# Mutating a minibinder against a Pseudomonadota response regulator

Target, a response regulator transcription factor from Pseudomonadota (possibly a single domain): LTEREHDVLLRVAKGYTLPEIAVQLGLSRQTISDYVKNIYRKLNVSSRAEAALEAQRLGLFRSAASSAAMAR

Starting minibinder, 89 residues: QQSEPEIIELLRRVFYNLAQEFREDLEEVKKGSKKGKKFKKKIKKIRKQVEQALNNQDYQRILQLADYLDKLLDELEEIVRKRKKKKKH

Co-folded model of the target and the binder:
């Protein structure tokens, strides 16, 4: 996943709506929908619940801290 | 073992989010319309089924219901988008 897609997925899993995520990231709702479609495709899932579950299984929430370390 | 309780909590949160987004979009649909009433009935039924599945820790059923709700939300958002475009014209 791209860094932006990771940001979107984390917020979906935290319980934010797509309009809320759009505001938080300074993007349009359409742009967030496009990211979500790409996330579904890359994770081979078909719903927001499946995407959030897959992120939990892959430990992507824990890698947010690891991603900050790797940004060095 | 830890993953199962965490999965149920995650799915509960996602369903709460979807239900909230659904209610917000439903406010954009004309009150009293056939479509608005139909969507309102469907979300009530799904919410009851989700509560049952959560109580039984039946995450397979929760995922099936989430998929259905996502598809309903896409349908509702398309109606809302069309109404907003008509209003601009």
């Amino acid at each position: 996943l791209t860094e932006r897609e990771h940001d979107v997925l984390l917020r979906v899993a935290k319980g934010y709506t797509l309009p809320e995520i759009a505001v938080q990231l300074g993007l349009s709702r359409q742009t967030i929908s496009d990211y979500v479609k790409n996330i579904y495709r890359k994770l081979n899932v078909s719903s927001r619940a499946e995407a959030a579950l897959e992120a939990q299984r892959l430990g992507l929430f824990r890698s947010a801290a690891s991603s900050a370390a790797m940004a060095r | 073992q830890q993953s199962e309780p965490e999965i149920i909590e995650l799915l509960r949160r996602v369903f709460y989010n979807l239900a909230q987004e659904f209610r917000e979009d439903l406010e954009e649909v004309k009150k009293g319309s056939k479509k608005g009433k139909k969507f309102k009935k469907k979300i009530k039924k799904i919410r009851k089924q989700v509560e049952q599945a959560l109580n039984n820790q039946d995450y397979q059923r929760i995922l099936q219901l989430a998929d259905y709700l996502d598809k309903l939300l896409d349908e509702l958002e398309e109606i809302v988008r069309k109404r907003k475009k008509k209003k601009k014209h």

The target site is largely helical. It includes a nonpolar group (V12, A13, A49, A52, L53), a stretch running from the loop residues G15 and T17 into L18, P19 and E20, and polar side chains such as R29, Y40, S47, R48 and E50.

All structures and binding outcomes here are computed predictions, with no affinity measurements behind them. Mutations always refer to the binder, and each round modifies the best design so far and is compared with it. The starting design cannot be placed on the target with confidence.

## Round 1: E6R+A66V

E6R+A66V is predicted to weaken binding and is dropped. It reverses a charge in binder helix 1 and adds a branched side chain in helix 3. Neither version has a reliable placement, so contacts cannot explain the decline.

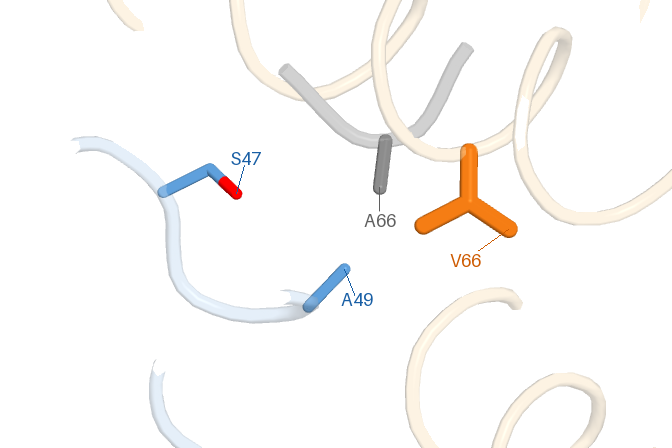
A66V near target S47 and A49, with the old side chain in gray, the new one in orange and target residues in blue. Here and below, any dashes link polar atoms that lie close in one sampled model; a bond that most other predictions lack is treated as absent in the text.

## Round 2: N17T+E21D

With N17T+E21D, predicted affinity is essentially unchanged, and the starting design stays. Both helix 1 mutations are conservative, keeping position 17 polar and position 21 acidic. The binding mode remains uncertain.

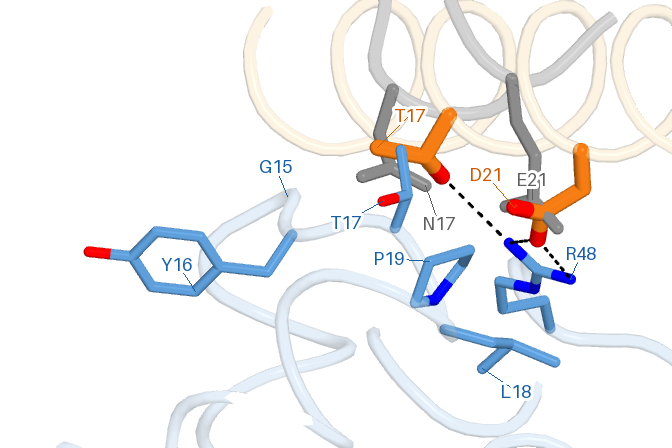
N17T+E21D beside target G15, T17, L18, P19 and R48.

## Round 3: L10Y+E21I

L10Y+E21I is inferior by the score. Helix 1 gains an aromatic ring and trades an acid for a branched hydrocarbon, but no dependable interface emerges to show which change is costly.

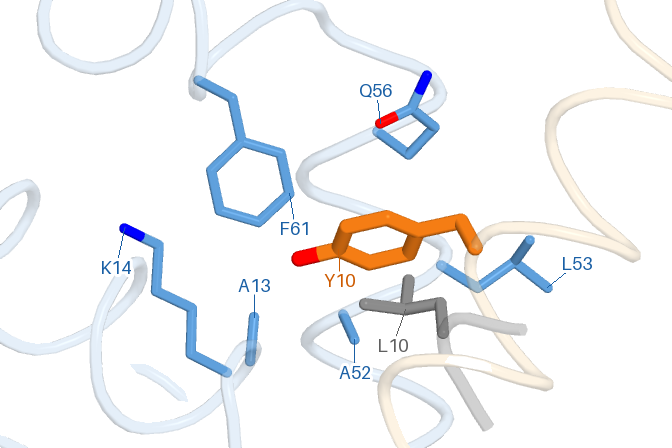
L10Y with target A13, A52, L53 and Q56.

## Round 4: I7N+L10Y

Predicted affinity decreases with I7N+L10Y. Asparagine makes a nonpolar helix 1 position polar and is less inclined to form a helix. Either effect could matter, as could the tyrosine, but the complex is too uncertain to tell.

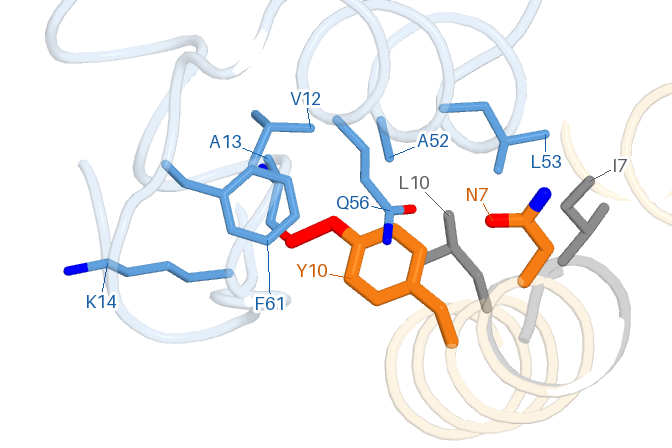
I7N+L10Y near target V12, A13, A52 and L53.

## Round 5: L10Y+R13Q

L10Y+R13Q, which pairs the tyrosine with the loss of a positive charge in helix 1, is predicted to weaken binding. The placement is again unresolved. Three declines share L10Y, which suggests that tyrosine suits this position poorly, although it is never tested alone.

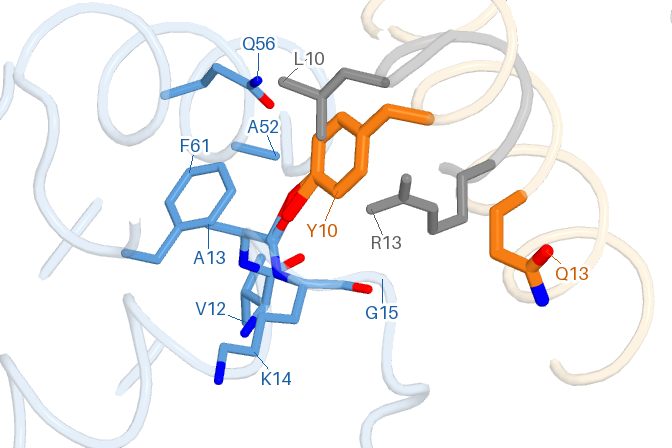
L10Y+R13Q alongside target A13, K14, G15 and Q56.

## Round 6: E6Q+E21L

By the score, E6Q+E21L is inferior to the starting design. It removes two negative charges from helix 1, and there are no trustworthy contacts with which to interpret the result.

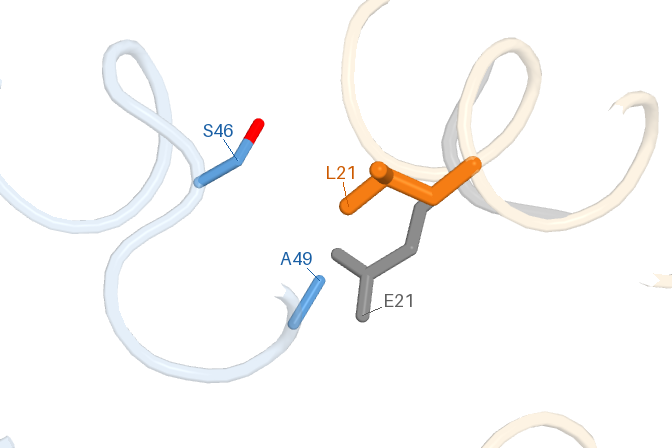
E21L near target S46 and A49, with the old binder superimposed on the new pose.

## Round 7: E21Q+D70E

For E21Q+D70E, predicted affinity decreases. The pair neutralizes an acid in helix 1 and lengthens one in helix 3, without settling the binding mode. None of the mutations tried up to this point is carried forward.

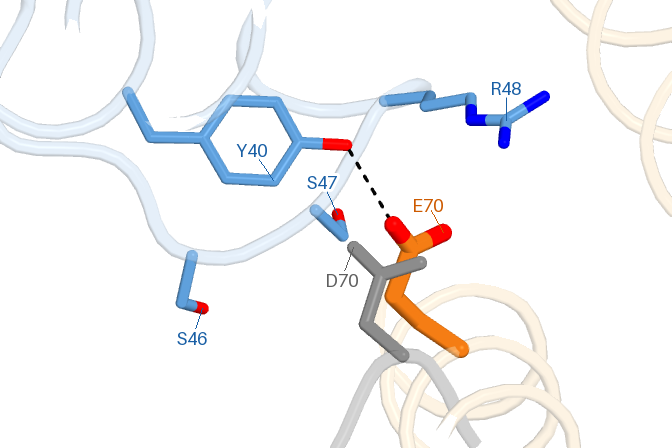
D70E with target Y40, S46, S47 and R48.

## Round 8: N17G+Q20K

N17G+Q20K is predicted to strengthen binding greatly and becomes the best design so far. The binder now adopts a well-defined position. In helix 1, its G17 grazes target G15 and T17, while its K20 rests against target T17 and forms a salt bridge with target E20.

Glycine has no side chain and may let the helix approach the target loop more closely than asparagine allows. Lysine supplies a complementary charge that glutamine lacks. Because the mutations arrive together, neither can take sole credit.

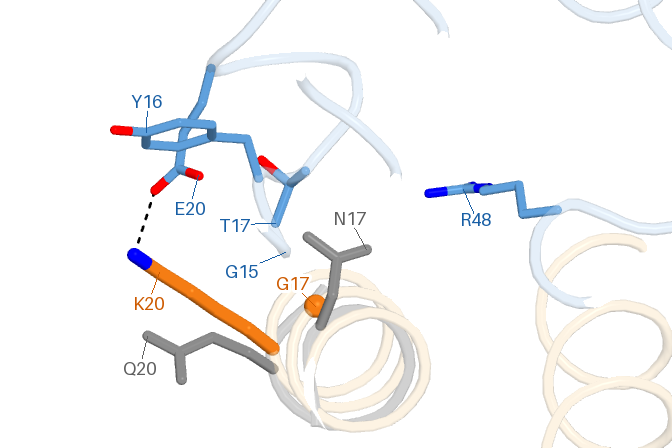
N17G+Q20K facing target G15, Y16, T17, E20 and R48.

## Round 9: E21V+A66F

Predicted affinity decreases sharply with E21V+A66F, and the variant is discarded. The defined binding mode disappears. Before mutation, binder E21 lies against target T17, L18 and P19, hydrogen-bonds to the backbone of target L18, and forms salt bridges with target R29 and R48. Valine can make none of these polar interactions. Binder A66 only brushes target A49, and a phenylalanine there may also crowd the interface.

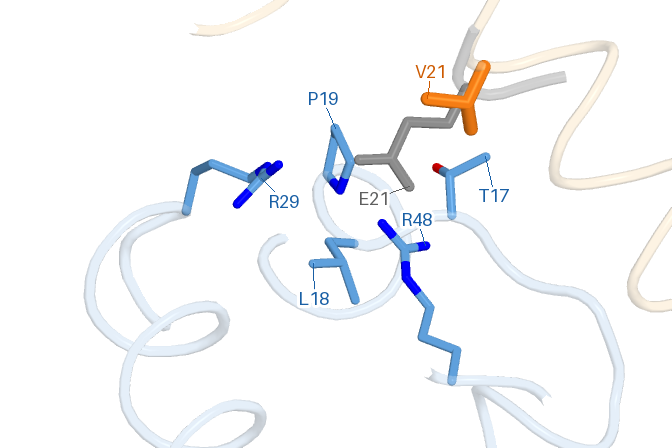
E21V near target T17, L18, P19, R29 and R48, with the variant superimposed on the earlier design's pose.

## Round 10: V14L+L63P

V14L+L63P is far inferior by the score and is not kept. Binder V14 contacts target A13, R48 and A49, whereas the longer leucine meets target V12, A49 and A52. In helix 3, binder L63 sits against target A49 and E50, but proline touches target L53 instead. Binder L11 also replaces binder I7 against target L53. The nonpolar face appears to shift, plausibly because proline distorts helix 3, though the larger residue at position 14 may contribute.

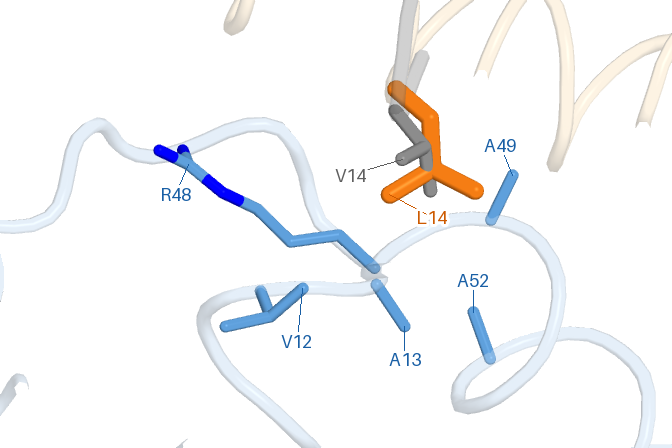
V14L among target V12, A13, R48, A49 and A52.

## Round 11: K20N+E77D

K20N+E77D leaves predicted binding about the same and is not adopted. Unlike lysine, binder N20 has no salt bridge to target E20 and only skims target T17. In helix 3, the shorter D77 preserves the salt bridge to target R29. The lysine's charge pair therefore seems dispensable, which hints that glycine matters more in round 8.

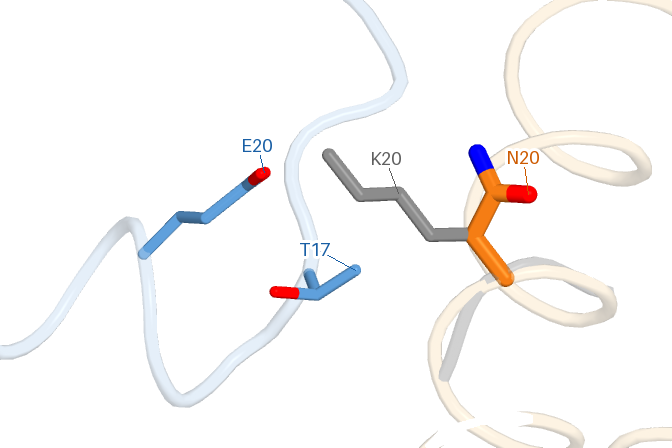
K20N beside target T17 and E20.

## Round 12: G17R+E21H

G17R+E21H is predicted to weaken binding severely and is set aside. The binder can no longer be placed reliably. Arginine puts a long side chain where glycine nearly meets target G15 and T17, and histidine lacks the negative charge that pairs with target R29 and R48. Either change could account for the loss.

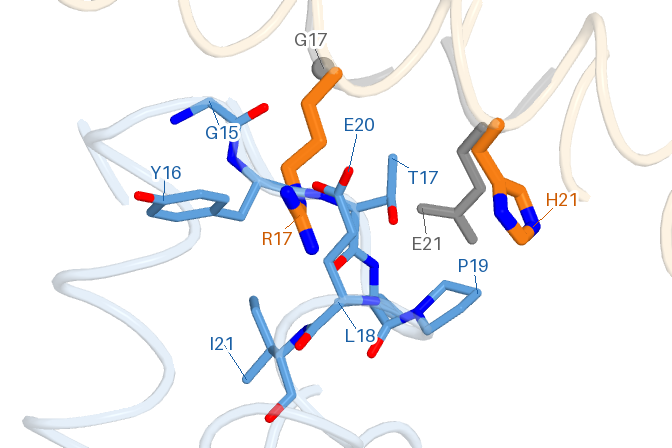
G17R+E21H near target G15, T17, L18, P19 and E20, with the variant overlaid on the earlier design's pose.

## Round 13: L10V+E21F

A large decrease in predicted affinity follows L10V+E21F, so the round 8 design stands. The placement again becomes uncertain. Binder L10 reaches target A13, A52 and Q56, a span that valine may be too short to cover. Phenylalanine cannot reproduce the salt bridges or backbone hydrogen bond of binder E21.

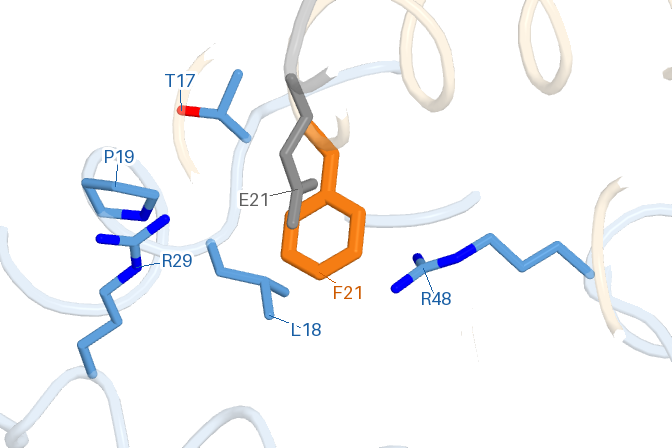
E21F with target T17, L18, P19, R29 and R48.

## Round 14: Q1S+D70E

Q1S+D70E is superior by the score and is carried forward. Binder position 1, in a loop, has no persistent target contact before or after. E70 keeps the aspartate's interactions: hydrogen bonds to target Y40 and the target R48 backbone, a salt bridge with that arginine, and contact with target S47.

Its extra methylene also lets it nestle against target R48, a plausible source of the gain, although Q1S is not excluded. The decline in round 7 may thus reflect E21Q or the different background.

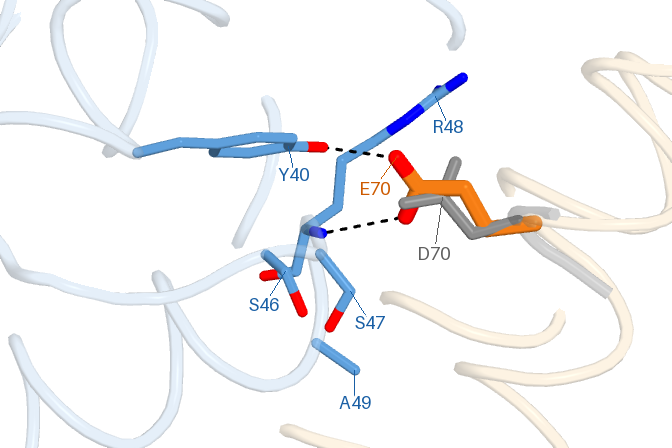
D70E next to target Y40, S47, R48 and A49.

## Round 15: Q2P+D67N

Predicted affinity increases with Q2P+D67N, making this the best design so far. In the binder's N-terminal loop, Q2 has no lasting contact, whereas P2 lies against target Q56 and R57. In helix 3, D67 hydrogen-bonds to target S47 but sits against the similarly charged target E50. Asparagine keeps that bond, removes the repulsion and adds a hydrogen bond to target E50. Both mutations could contribute.

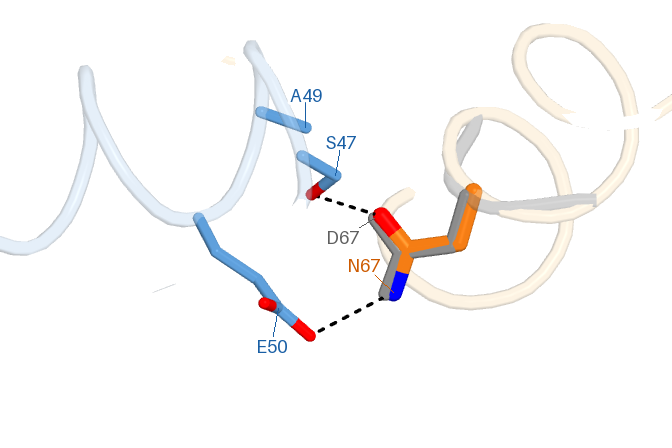
D67N near target S47, A49 and E50.

## Round 16: G17Y+L18E

By the score, G17Y+L18E is markedly inferior, and it is discarded. Binder Y17 presses against target G15 and Y16, replacing glycine's light contacts. Binder E18 keeps leucine's contact with target R48 and adds a salt bridge, while binder E70 gains packing against target Y40.

However, binder P2 leaves target Q56 and R57, and binder V14 leaves target A13. The tyrosine may wedge helix 1 out of position, or the acid may be a poor substitute for leucine. Evidently, new local contacts do not guarantee a better interface.

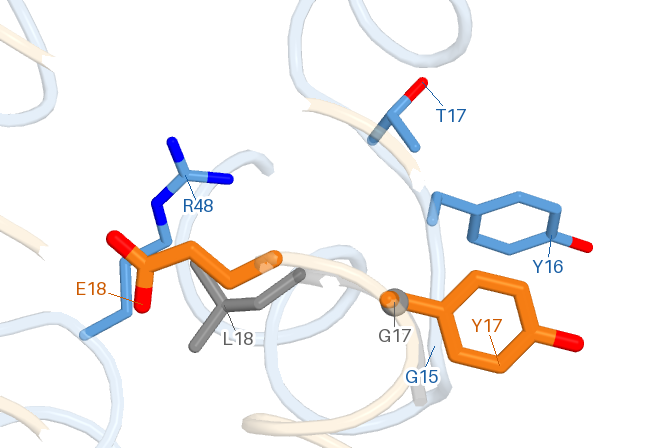
G17Y+L18E facing target G15, Y16, T17 and R48.

## Round 17: E24H+N67Q

E24H+N67Q makes little difference to predicted affinity and is not retained. In helix 1, histidine removes a negative charge close to target E20 but forms no stable contact of its own. Binder Q67 keeps the hydrogen bond to target E50, yet touches target S47 without bonding to it. The effects may cancel, or both may be small.

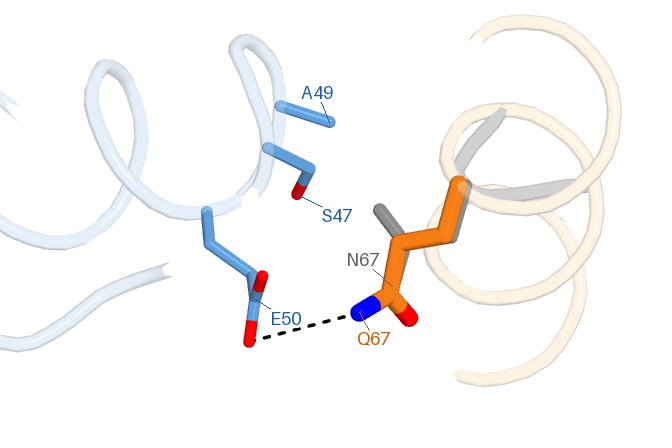
N67Q alongside target S47, A49 and E50.

## Round 18: D74N+E77Y

D74N+E77Y is comparable by the score and is not adopted. Position 74 of binder helix 3 stays clear of the target with either residue. Binder Y77 leans against target R29 in place of glutamate's salt bridge, while binder D25 pairs with that arginine, perhaps compensating.

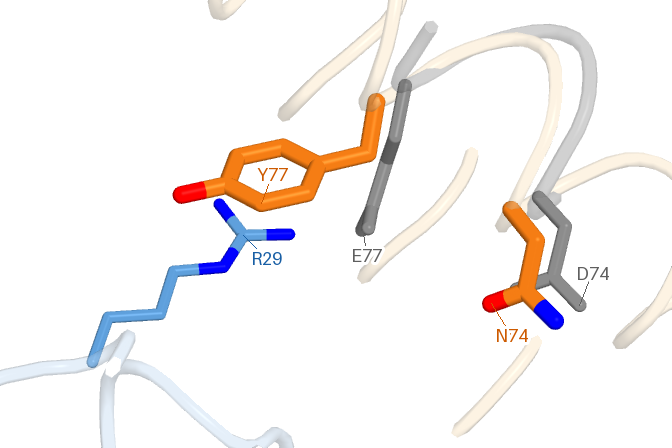
D74N+E77Y with target R29.

## Final design

The best design overall comes from round 15. It carries Q1S+Q2P+N17G+Q20K+D67N+D70E, has a confidently modelled interface and is predicted to bind far more strongly than the starting design.

Final sequence: SPSEPEIIELLRRVFYGLAKEFREDLEEVKKGSKKGKKFKKKIKKIRKQVEQALNNQDYQRILQLANYLEKLLDELEEIVRKRKKKKKH

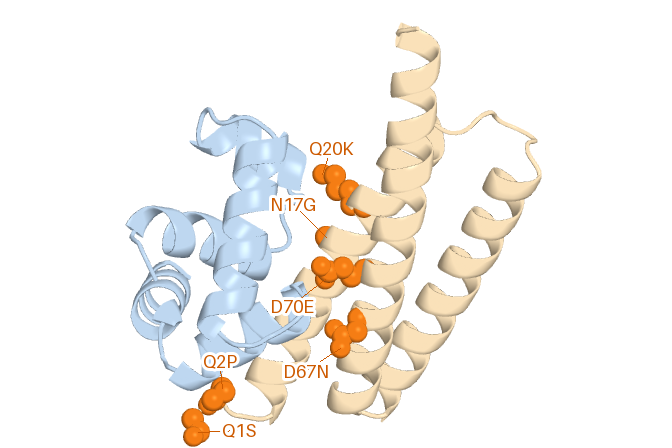
The whole final complex, with the target in pale blue, the binder in pale orange and side chains that differ from the start as orange spheres.

## What the predictions favor at this site

The predictions favor aliphatic side chains at binder positions 7, 10, 11, 14 and 63, covering target A13, A49, A52 and L53, with leucine at 18 against target R48. Binder R13 adds a hydrogen bond to the target A13 backbone, and binder P2 extends the interface to target Q56 and R57.

Two binder glutamates anchor the polar side. E21 engages target R29, R48 and the L18 backbone, and E70 engages target Y40 and R48. Beside target E50, the models favor a neutral amide at binder position 67, and facing the target loop they favor glycine at 17. Binder positions 20, 24, 74 and 77 appear more tolerant.

The changes to avoid are loss of the acid at binder position 21, bulky residues at 17, tyrosine at 10 and proline within helix 3. Because every variant carries two mutations, these preferences are inferences from the patterns and modelled contacts.